The target was the bacterial endoribonuclease YbeY.

Target sequence: MKLVIQNVSGQRLPGKTSAILNKIFNKFFSKKLKEITVRFVSDRQMIELNGQFKNKKYSTDVLAFDSGDIAVCIDAAKRQCRELKHSLRRELLHLAVHGLLHIEGMSDDTEKKRELMNIKTEKLLDASASR

Starting minibinder sequence: QDIYAALFFALLALIDLILKIRRAEGEEVTEEEAEEEIPEEFRGMSIEEFIRLLKRLLKAAKELGDEEAMRQIERRLRYAKRKQQ

Predicted structure:
């Protein structure tokens, strides 16, 4: 299996989250990307990951590594989906696809690049959802 | 730098196996306590030390018959060996 999905956050994922993410991966990413893991984590876990580098102790919404590992913070997604009036499932999928695009080589280190990645992410979600 | 975050993240995914090993060695530790202890143990760990740890974990996963853990450990061994070059 080319995509592994893990939930280590201690919180339940909305139904169909893993199934839809597998569909998106197989449709748009599986030819280019090998051995990818998406892991759903809590704020505490995300802060720890960030703190391993440059002594920063704050959470973020998604991290992606050249090992093929992507961490998506459920707590950040909950806060963001309330602000954006999206379902939690939509926001979690957005963050996961954001990580996949980053591993593929897109950059998000400026606000303009982040907006471009958000636009591409939403295009992929819309193209795969059929609804 | 990013290498160590990726390796640390991989070890969080193996926390269940790490807990099984510690409990077999007589330690009483919660999942939360083990997660906090793991970052401290891994600070400054060389890639060689990490590979040795993964080999220990692989041996334990084989003894437990945990095929998924074996696959995840083997994947991370391949990654770490590539980064040694």
């Amino acid at each position: 299996m080319k995509l592994v999905i893990q939930n280590v956050s201690g919180q339940r994922l909305p139904g169909k989250t893993s199934a839809i993410l597998n569909k998106i991966f197989n449709k748009f990413f599986s030819k280019k990307l090998k051995e990818i893991t998406v892991r759903f984590v809590s704020d505490r876990q995300m802060i720890e990951l960030n703190g391993q580098f440059k002594n920063k102790k704050y959470s973020t919404d998604v991290l992606a590594f050249d090992s093929g590992d992507i961490a998506v913070c459920i707590d950040a997604a909950k806060r963001q989906c309330r602000e954006l009036k999206h379902s939690l499932r939509r926001e979690l999928l957005h963050l996961a696809v954001h990580g996949l695009l980053h591993i593929e080589g897109m950059s998000d280190d400026t606000e303009k690049k982040r907006e471009l990645m958000n636009i591409k992410t939403e295009k992929l979600l819309d193209a795969s959802a059929s609804r | 730098q990013d290498i160590y975050a990726a390796l640390f993240f991989a070890l969080l995914a193996l926390i269940d196996l790490i807990l099984k090993i510690r409990r077999a060695e007589g330690e009483e530790v919660t999942e939360e306590e083990a997660e906090e202890e793991i970052p401290e143990e891994f600070r400054g760990m060389s890639i060689e030390e990490f590979i040795r740890l993964l080999k220990r974990l692989l041996k334990a996963a084989k003894e437990l018959g945990d095929e998924e853990a074996m696959r995840q450990i083997e994947r991370r061994l391949r990654y770490a060996k590539r980064k040694q070059q």

All structures and binding outcomes below were computed, and none was measured.

## Trial 1: Q1A and F9H

The starting binder served as the first template, the design to beat. Its Gln1 only grazed target Phe53, while Phe9, in the first helix, lay against target Arg39, Leu49, Asp69 and Ala71 and made a backbone hydrogen bond to Arg39. After Q1A and F9H, the binder was predicted to bind more loosely, and the template stood. No reliable pose emerged. Histidine may have been too polar for this partly hydrophobic site, although the swaps were not separated.

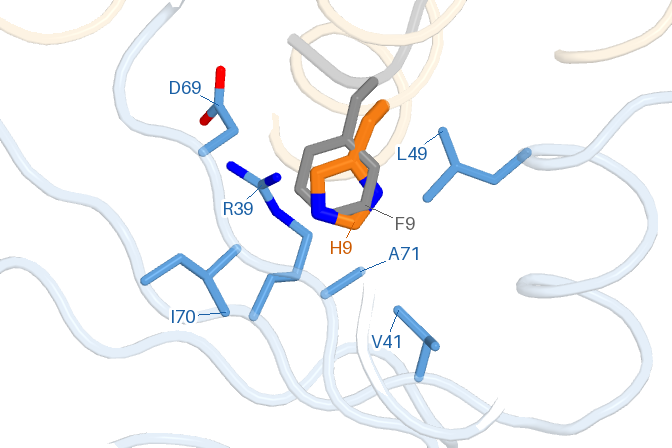
F9H near target Arg39, Leu49 and Ala71, with the old side chain gray, the new one orange and target residues blue. Throughout, dashed lines are the polar contacts of just the one model drawn; the discussion ignores those that don't recur across predictions.

## Trial 2: F9R, E35H and R75D

Besides Phe9, these swaps replaced binder Glu35, salt-bridged to target Arg44, and binder Arg75, which paired with target Asp69 and hydrogen-bonded to Thr37 and nearby backbone. The combination severely impaired predicted binding and was dropped. The binder could not be placed with confidence. Repulsion was plausible, since the old pose would have put arginine beside target Arg39 and aspartate beside Asp69.

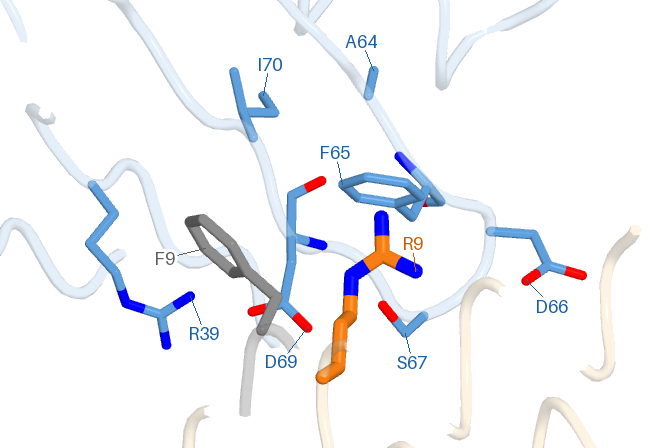
F9R, laid onto the earlier pose, near target Arg39, Phe65 and Asp69.

## Trial 3: D2P

Asp2, at the start of the binder's first helix, brushed target Phe53 and Phe65. Predicted binding after D2P was weaker, so aspartate stayed. The modelled pose was uncertain, and such light contacts did not explain the loss.

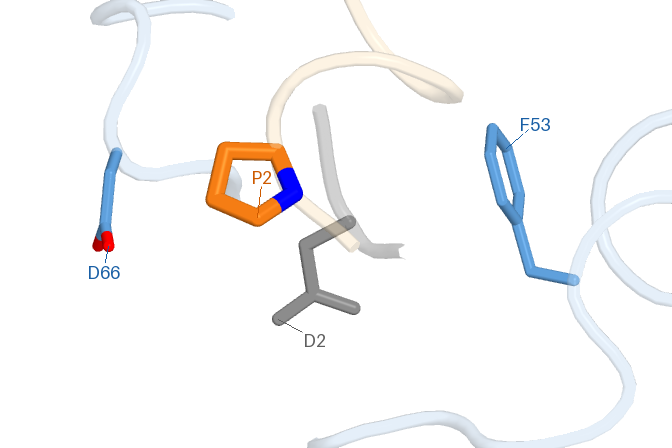
D2P near target Phe53 and Asp66.

## Trial 4: Q1S and A13G

Both binder positions were peripheral: Gln1 skimmed target Phe53, and Ala13 skimmed Gln6 and Arg39. After Q1S and A13G, the binder was expected to bind more tightly, and it became the template. Ser1 made no lasting contact, and Gly13 only grazed target Arg39. The contacts offered no clear reason for the gain.

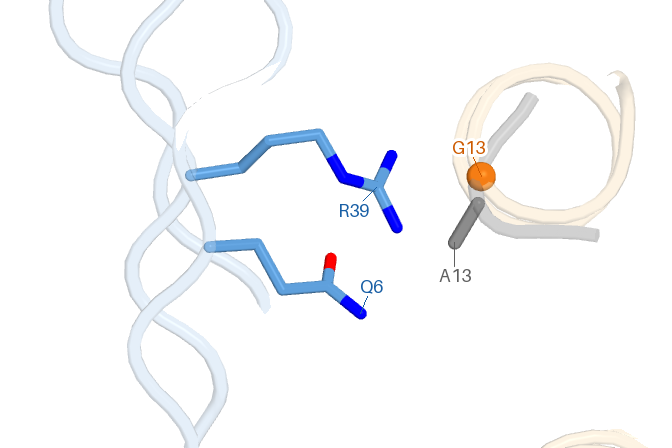
A13G near target Gln6 and Arg39.

## Trial 5: D2E, F8S and R75Y

Binder Asp2 sat near the like-charged target Asp66, Phe8 rested on target Glu48 and Gln52, and Arg75 held its polar network around target Asp69. Together the swaps impaired modelled binding and were set aside. Glu2 reached target Phe53 but remained near Asp66, and Ser8 hydrogen-bonded to Gln52. Tyr75 kept contact with target Glu35 and the Ser67 backbone but lost the bonds to Asp69 and Thr37. Losing either the ring at position 8 or the charge at 75 could have been responsible.

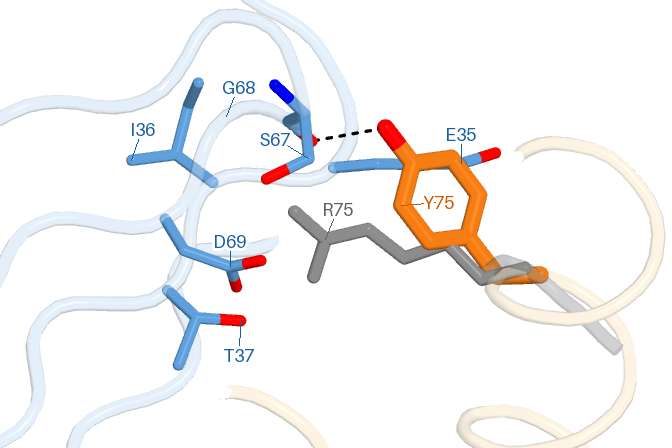
R75Y near target Glu35, Thr37, Ser67 and Asp69.

## Trial 6: A5L and Y79T

Binder Ala5 nestled against target Phe53 and Phe65. Tyr79, in the fourth helix, covered target Asp66 and Ser67 and hydrogen-bonded to Asp66. Computed binding after these swaps was far weaker, and neither was kept. No dependable pose was found. Leucine may have crowded the target's rings, or threonine may have been too short to reach the Asp66 loop.

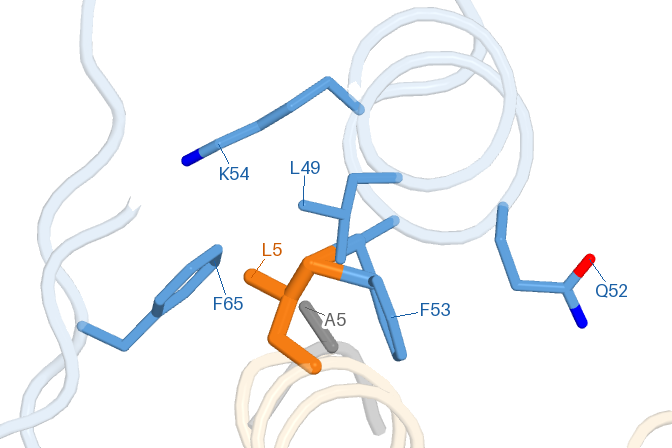
A5L near target Gln52, Phe53 and Phe65.

## Trial 7: E35T, R43K and R76H

Binder Glu35, Arg43 and Arg76 formed salt bridges with target Arg44, Glu48 and Asp69, respectively, and Arg76 also lay near the positive target Arg39. After the swaps, the binder was predicted to bind more tightly and became the template. Thr35 had no steady partner, Lys43 retained the bridge to Glu48, and His76 hydrogen-bonded to Asp69. Binder Phe9 also gained contact with target Val41. A largely neutral histidine may have satisfied Asp69 without repelling Arg39, but no variant isolated that effect.

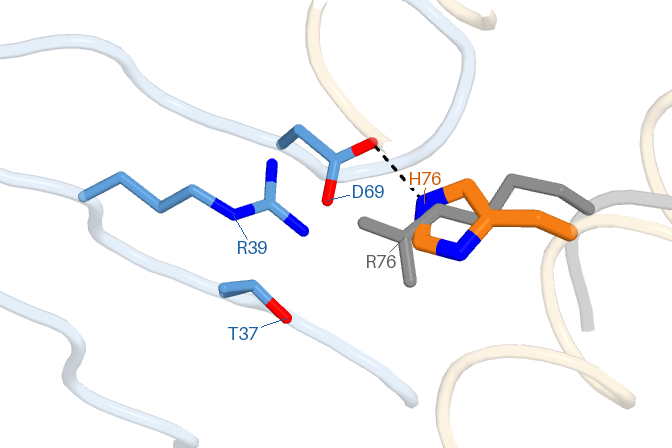
R76H near target Thr37, Arg39 and Asp69.

## Trial 8: A10Y, Q72Y and R78E

Binder Ala10 grazed target Arg39, Gln72 touched Val4 and hydrogen-bonded to Thr37, and Arg78 formed a salt bridge with target Glu35. This set sharply impaired predicted binding and was discarded. The model gave no trustworthy pose. The tyrosines may have been too bulky, and the charge reversal would have set one glutamate against another.

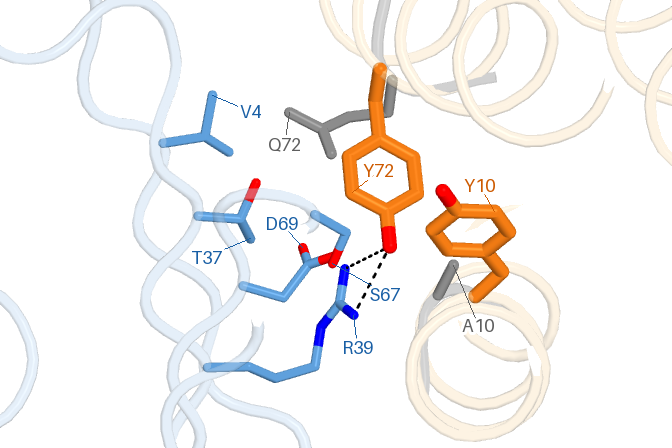
Q72Y and A10Y near target Val4, Thr37 and Arg39.

## Trial 9: A5P, F8N and Q72M

Binder Ala5 now met target Gln52 and Phe53, Phe8 lay on Glu48 and Leu49, and Gln72 contacted Val4 and Thr37. Predicted binding after the swaps was much weaker, leaving the template in place. Pro5 touched target Phe65 instead, Asn8 scarcely reached Leu49, and Met72 lost the hydrogen bond to Thr37. Proline may have distorted the first helix, while asparagine probably covered too little of the target's surface.

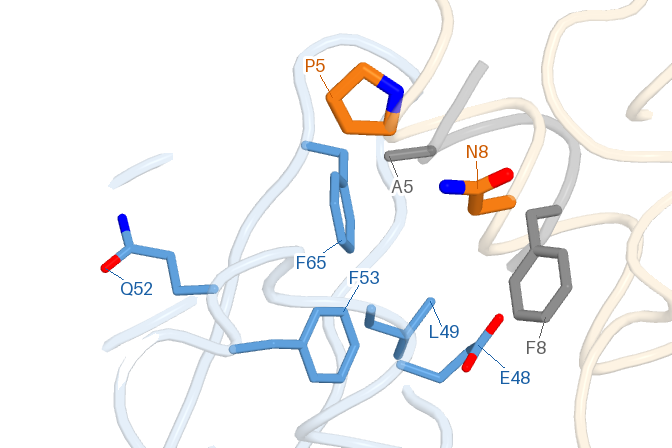
A5P and F8N near target Leu49, Gln52, Phe53 and Phe65.

## Trial 10: P39A

Pro39, in the binder's second helix, had no steady target contact in this template. After P39A, the binder was expected to bind more tightly, and the swap was carried forward. Ala39 only brushed target Glu48. Elsewhere, binder Ala5 regained target Phe65, Ile15 met Val8 and Thr35 met Gln45, while some other contacts faded. The benefit was probably indirect, perhaps because alanine let the helix settle differently.

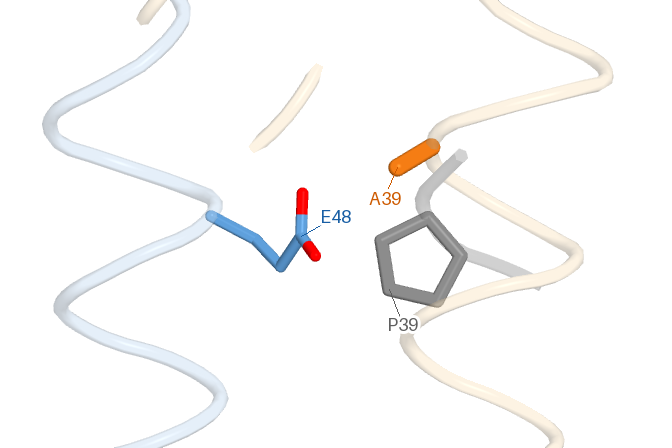
P39A near target Glu48, with the old binder laid onto the new pose.

## Trial 11: D2V, F8Q and R78F

Binder Asp2 touched target Phe53, Phe8 spanned Glu48, Leu49 and Gln52, and Arg78 paired with target Glu35. The swaps greatly impaired computed binding and were not retained. Val2 still met Phe53, but Gln8 offered only a hydrogen bond to Gln52, and Phe78 found no stable partner. An exposed hydrogen bond, competing with water, was probably poor compensation for the lost ring contacts and salt bridge.

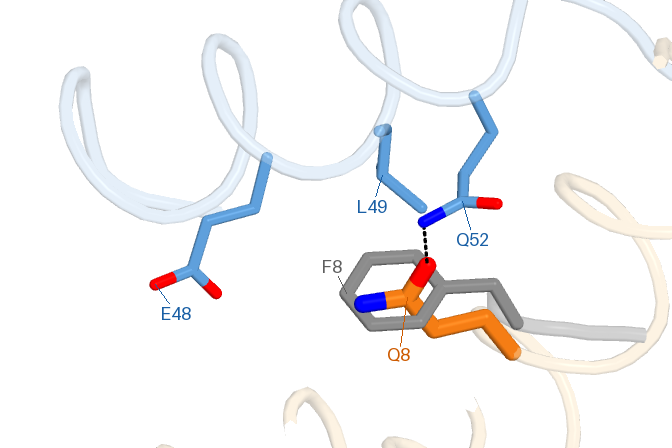
F8Q near target Glu48, Leu49 and Gln52.

## Trial 12: F8I and I15F

These swaps exchanged the binder's Phe8, which lay across target Glu48, Leu49 and Gln52, with Ile15, which touched target Val8. Modelled binding afterward was far weaker, and the template stood. Neither new side chain held a steady contact, and binder Phe9 lost target Val41. Both positions had remained hydrophobic, which suggested that shape mattered too.

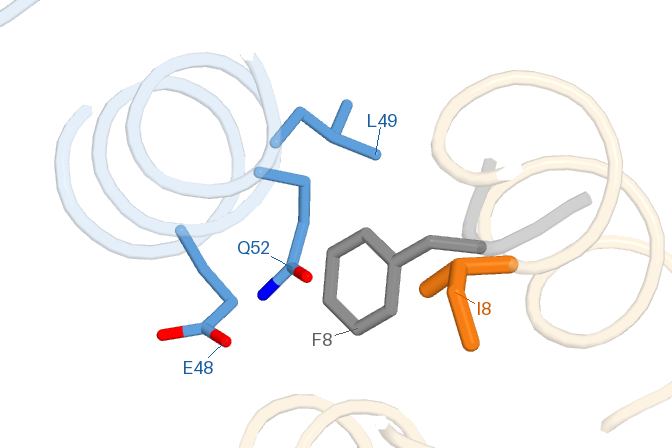
F8I near target Glu48, Leu49 and Gln52.

## Trial 13: F9I, E68G and Y79R

Binder Phe9 by now filled a pocket lined by target Arg39, Val41, Leu49, Phe65, Asp69, Ile70 and Ala71. Glu68 grazed target Val4, and Tyr79 held Asp66 and Ser67. After the swaps, the binder was predicted to bind far more loosely, so all were dropped. Its placement was unresolved. Short, branched isoleucine may have fitted the pocket poorly, though glycine in a helix or the lost tyrosine could also have contributed.

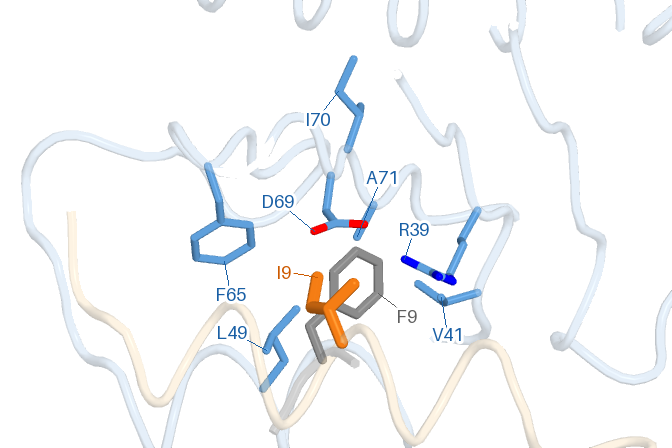
F9I near target Val41, Leu49, Phe65 and Ile70.

## Trial 14: E37Q and Q84A

Neither Glu37, in the binder's second helix, nor Gln84, in its fourth, steadily touched the target. The swaps left predicted binding about where it was, and the template was retained. The new residues also stayed clear of the target, which probably explained the tolerance.

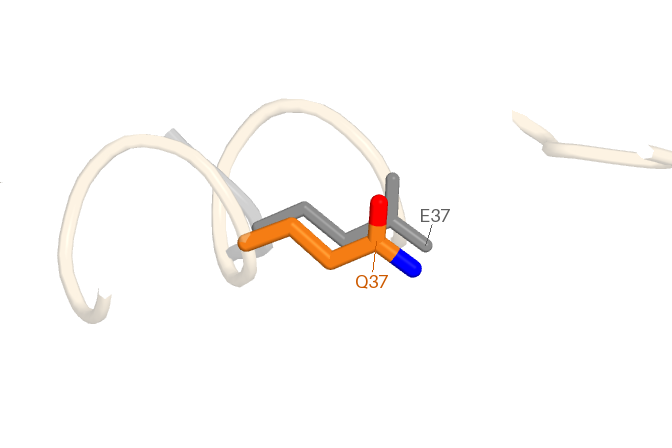
E37Q, with no target residue close enough to be drawn.

## Trial 15: F9L

This trial changed only binder Phe9, whose ring reached across its pocket to target Arg39, Val41 and Ile70. Predicted binding after F9L was weaker, so phenylalanine stayed. Leu9 kept the backbone hydrogen bond to target Arg39 and still touched Leu49, Phe65, Asp69 and Ala71, but it no longer packed against Arg39, Val41 or Ile70. Leucine apparently had suitable chemistry but too little reach.

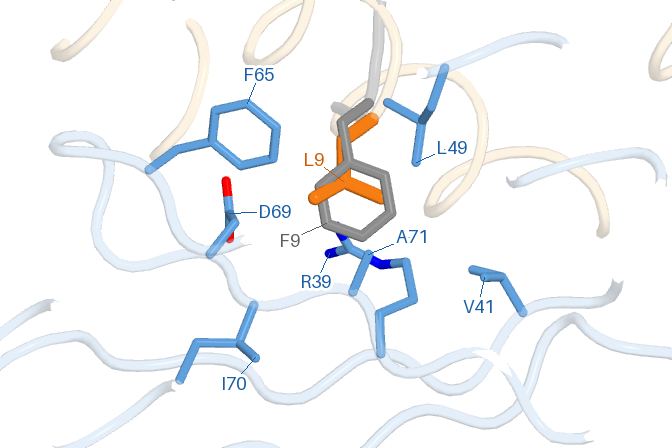
F9L near target Arg39, Val41, Leu49 and Ile70.

## Trial 16: S1A, F9M and E31M

Binder Ser1 skimmed target Gln52, Phe9 occupied its pocket, and Glu31 brushed target Val8 and Gly10. After the swaps, the binder was expected to bind about as before, and the template was unchanged. Ala1 made no lasting contact, Met31 leaned on Val8, and Met9 preserved the ring's contacts except for Val41. Long, flexible methionine seemed to reach where leucine had not, although the other swaps could have masked a cost.

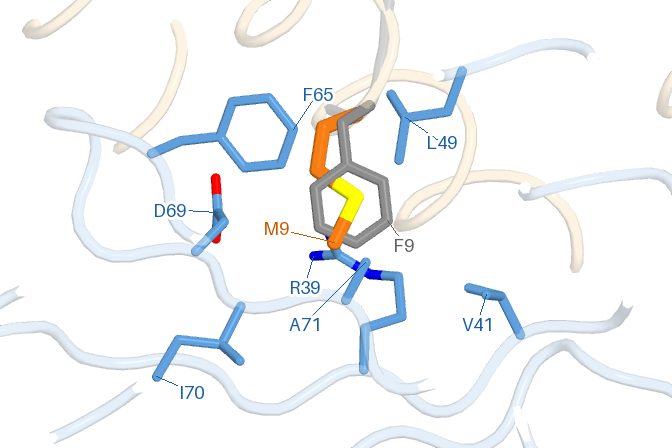
F9M near target Arg39, Leu49, Phe65 and Ile70.

## What YbeY wants from a binder

The best design came from trial 10 and carried Q1S, A13G, E35T, P39A, R43K and R76H. It had a confidently modelled interface and was predicted to bind far better than the starting binder.

Final sequence: SDIYAALFFALLGLIDLILKIRRAEGEEVTEEEATEEIAEEFKGMSIEEFIRLLKRLLKAAKELGDEEAMRQIERHLRYAKRKQQ

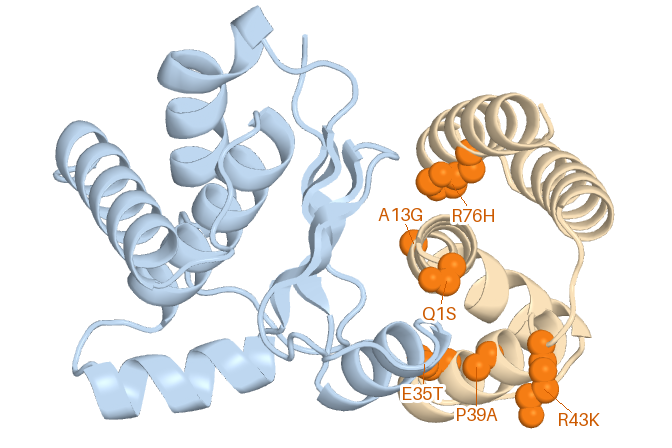
The final complex, with the target pale blue, the binder pale orange and side chains that differ from the start as orange spheres.

The predictions favored a long, nonpolar side chain at binder position 9, filling the pocket around target Leu49, Phe65 and Ile70. Phenylalanine suited it, and methionine appeared tolerable. They also favored Phe8 across target Glu48, Leu49 and Gln52, and a small Ala5 against Phe53 and Phe65, though those positions were only changed alongside others.

On the fourth helix, the favored designs complemented the target's acidic residues: binder Arg75 and His76 faced Asp69, Arg78 faced Glu35, and Tyr79 and Lys83 faced Asp66. In the second helix, alanine was preferred to proline at position 39.

The predictions argued against shorter or polar replacements for either phenylalanine, proline early in the first helix, acidic residues facing the target's carboxylates, and positive charge crowded against target Arg39.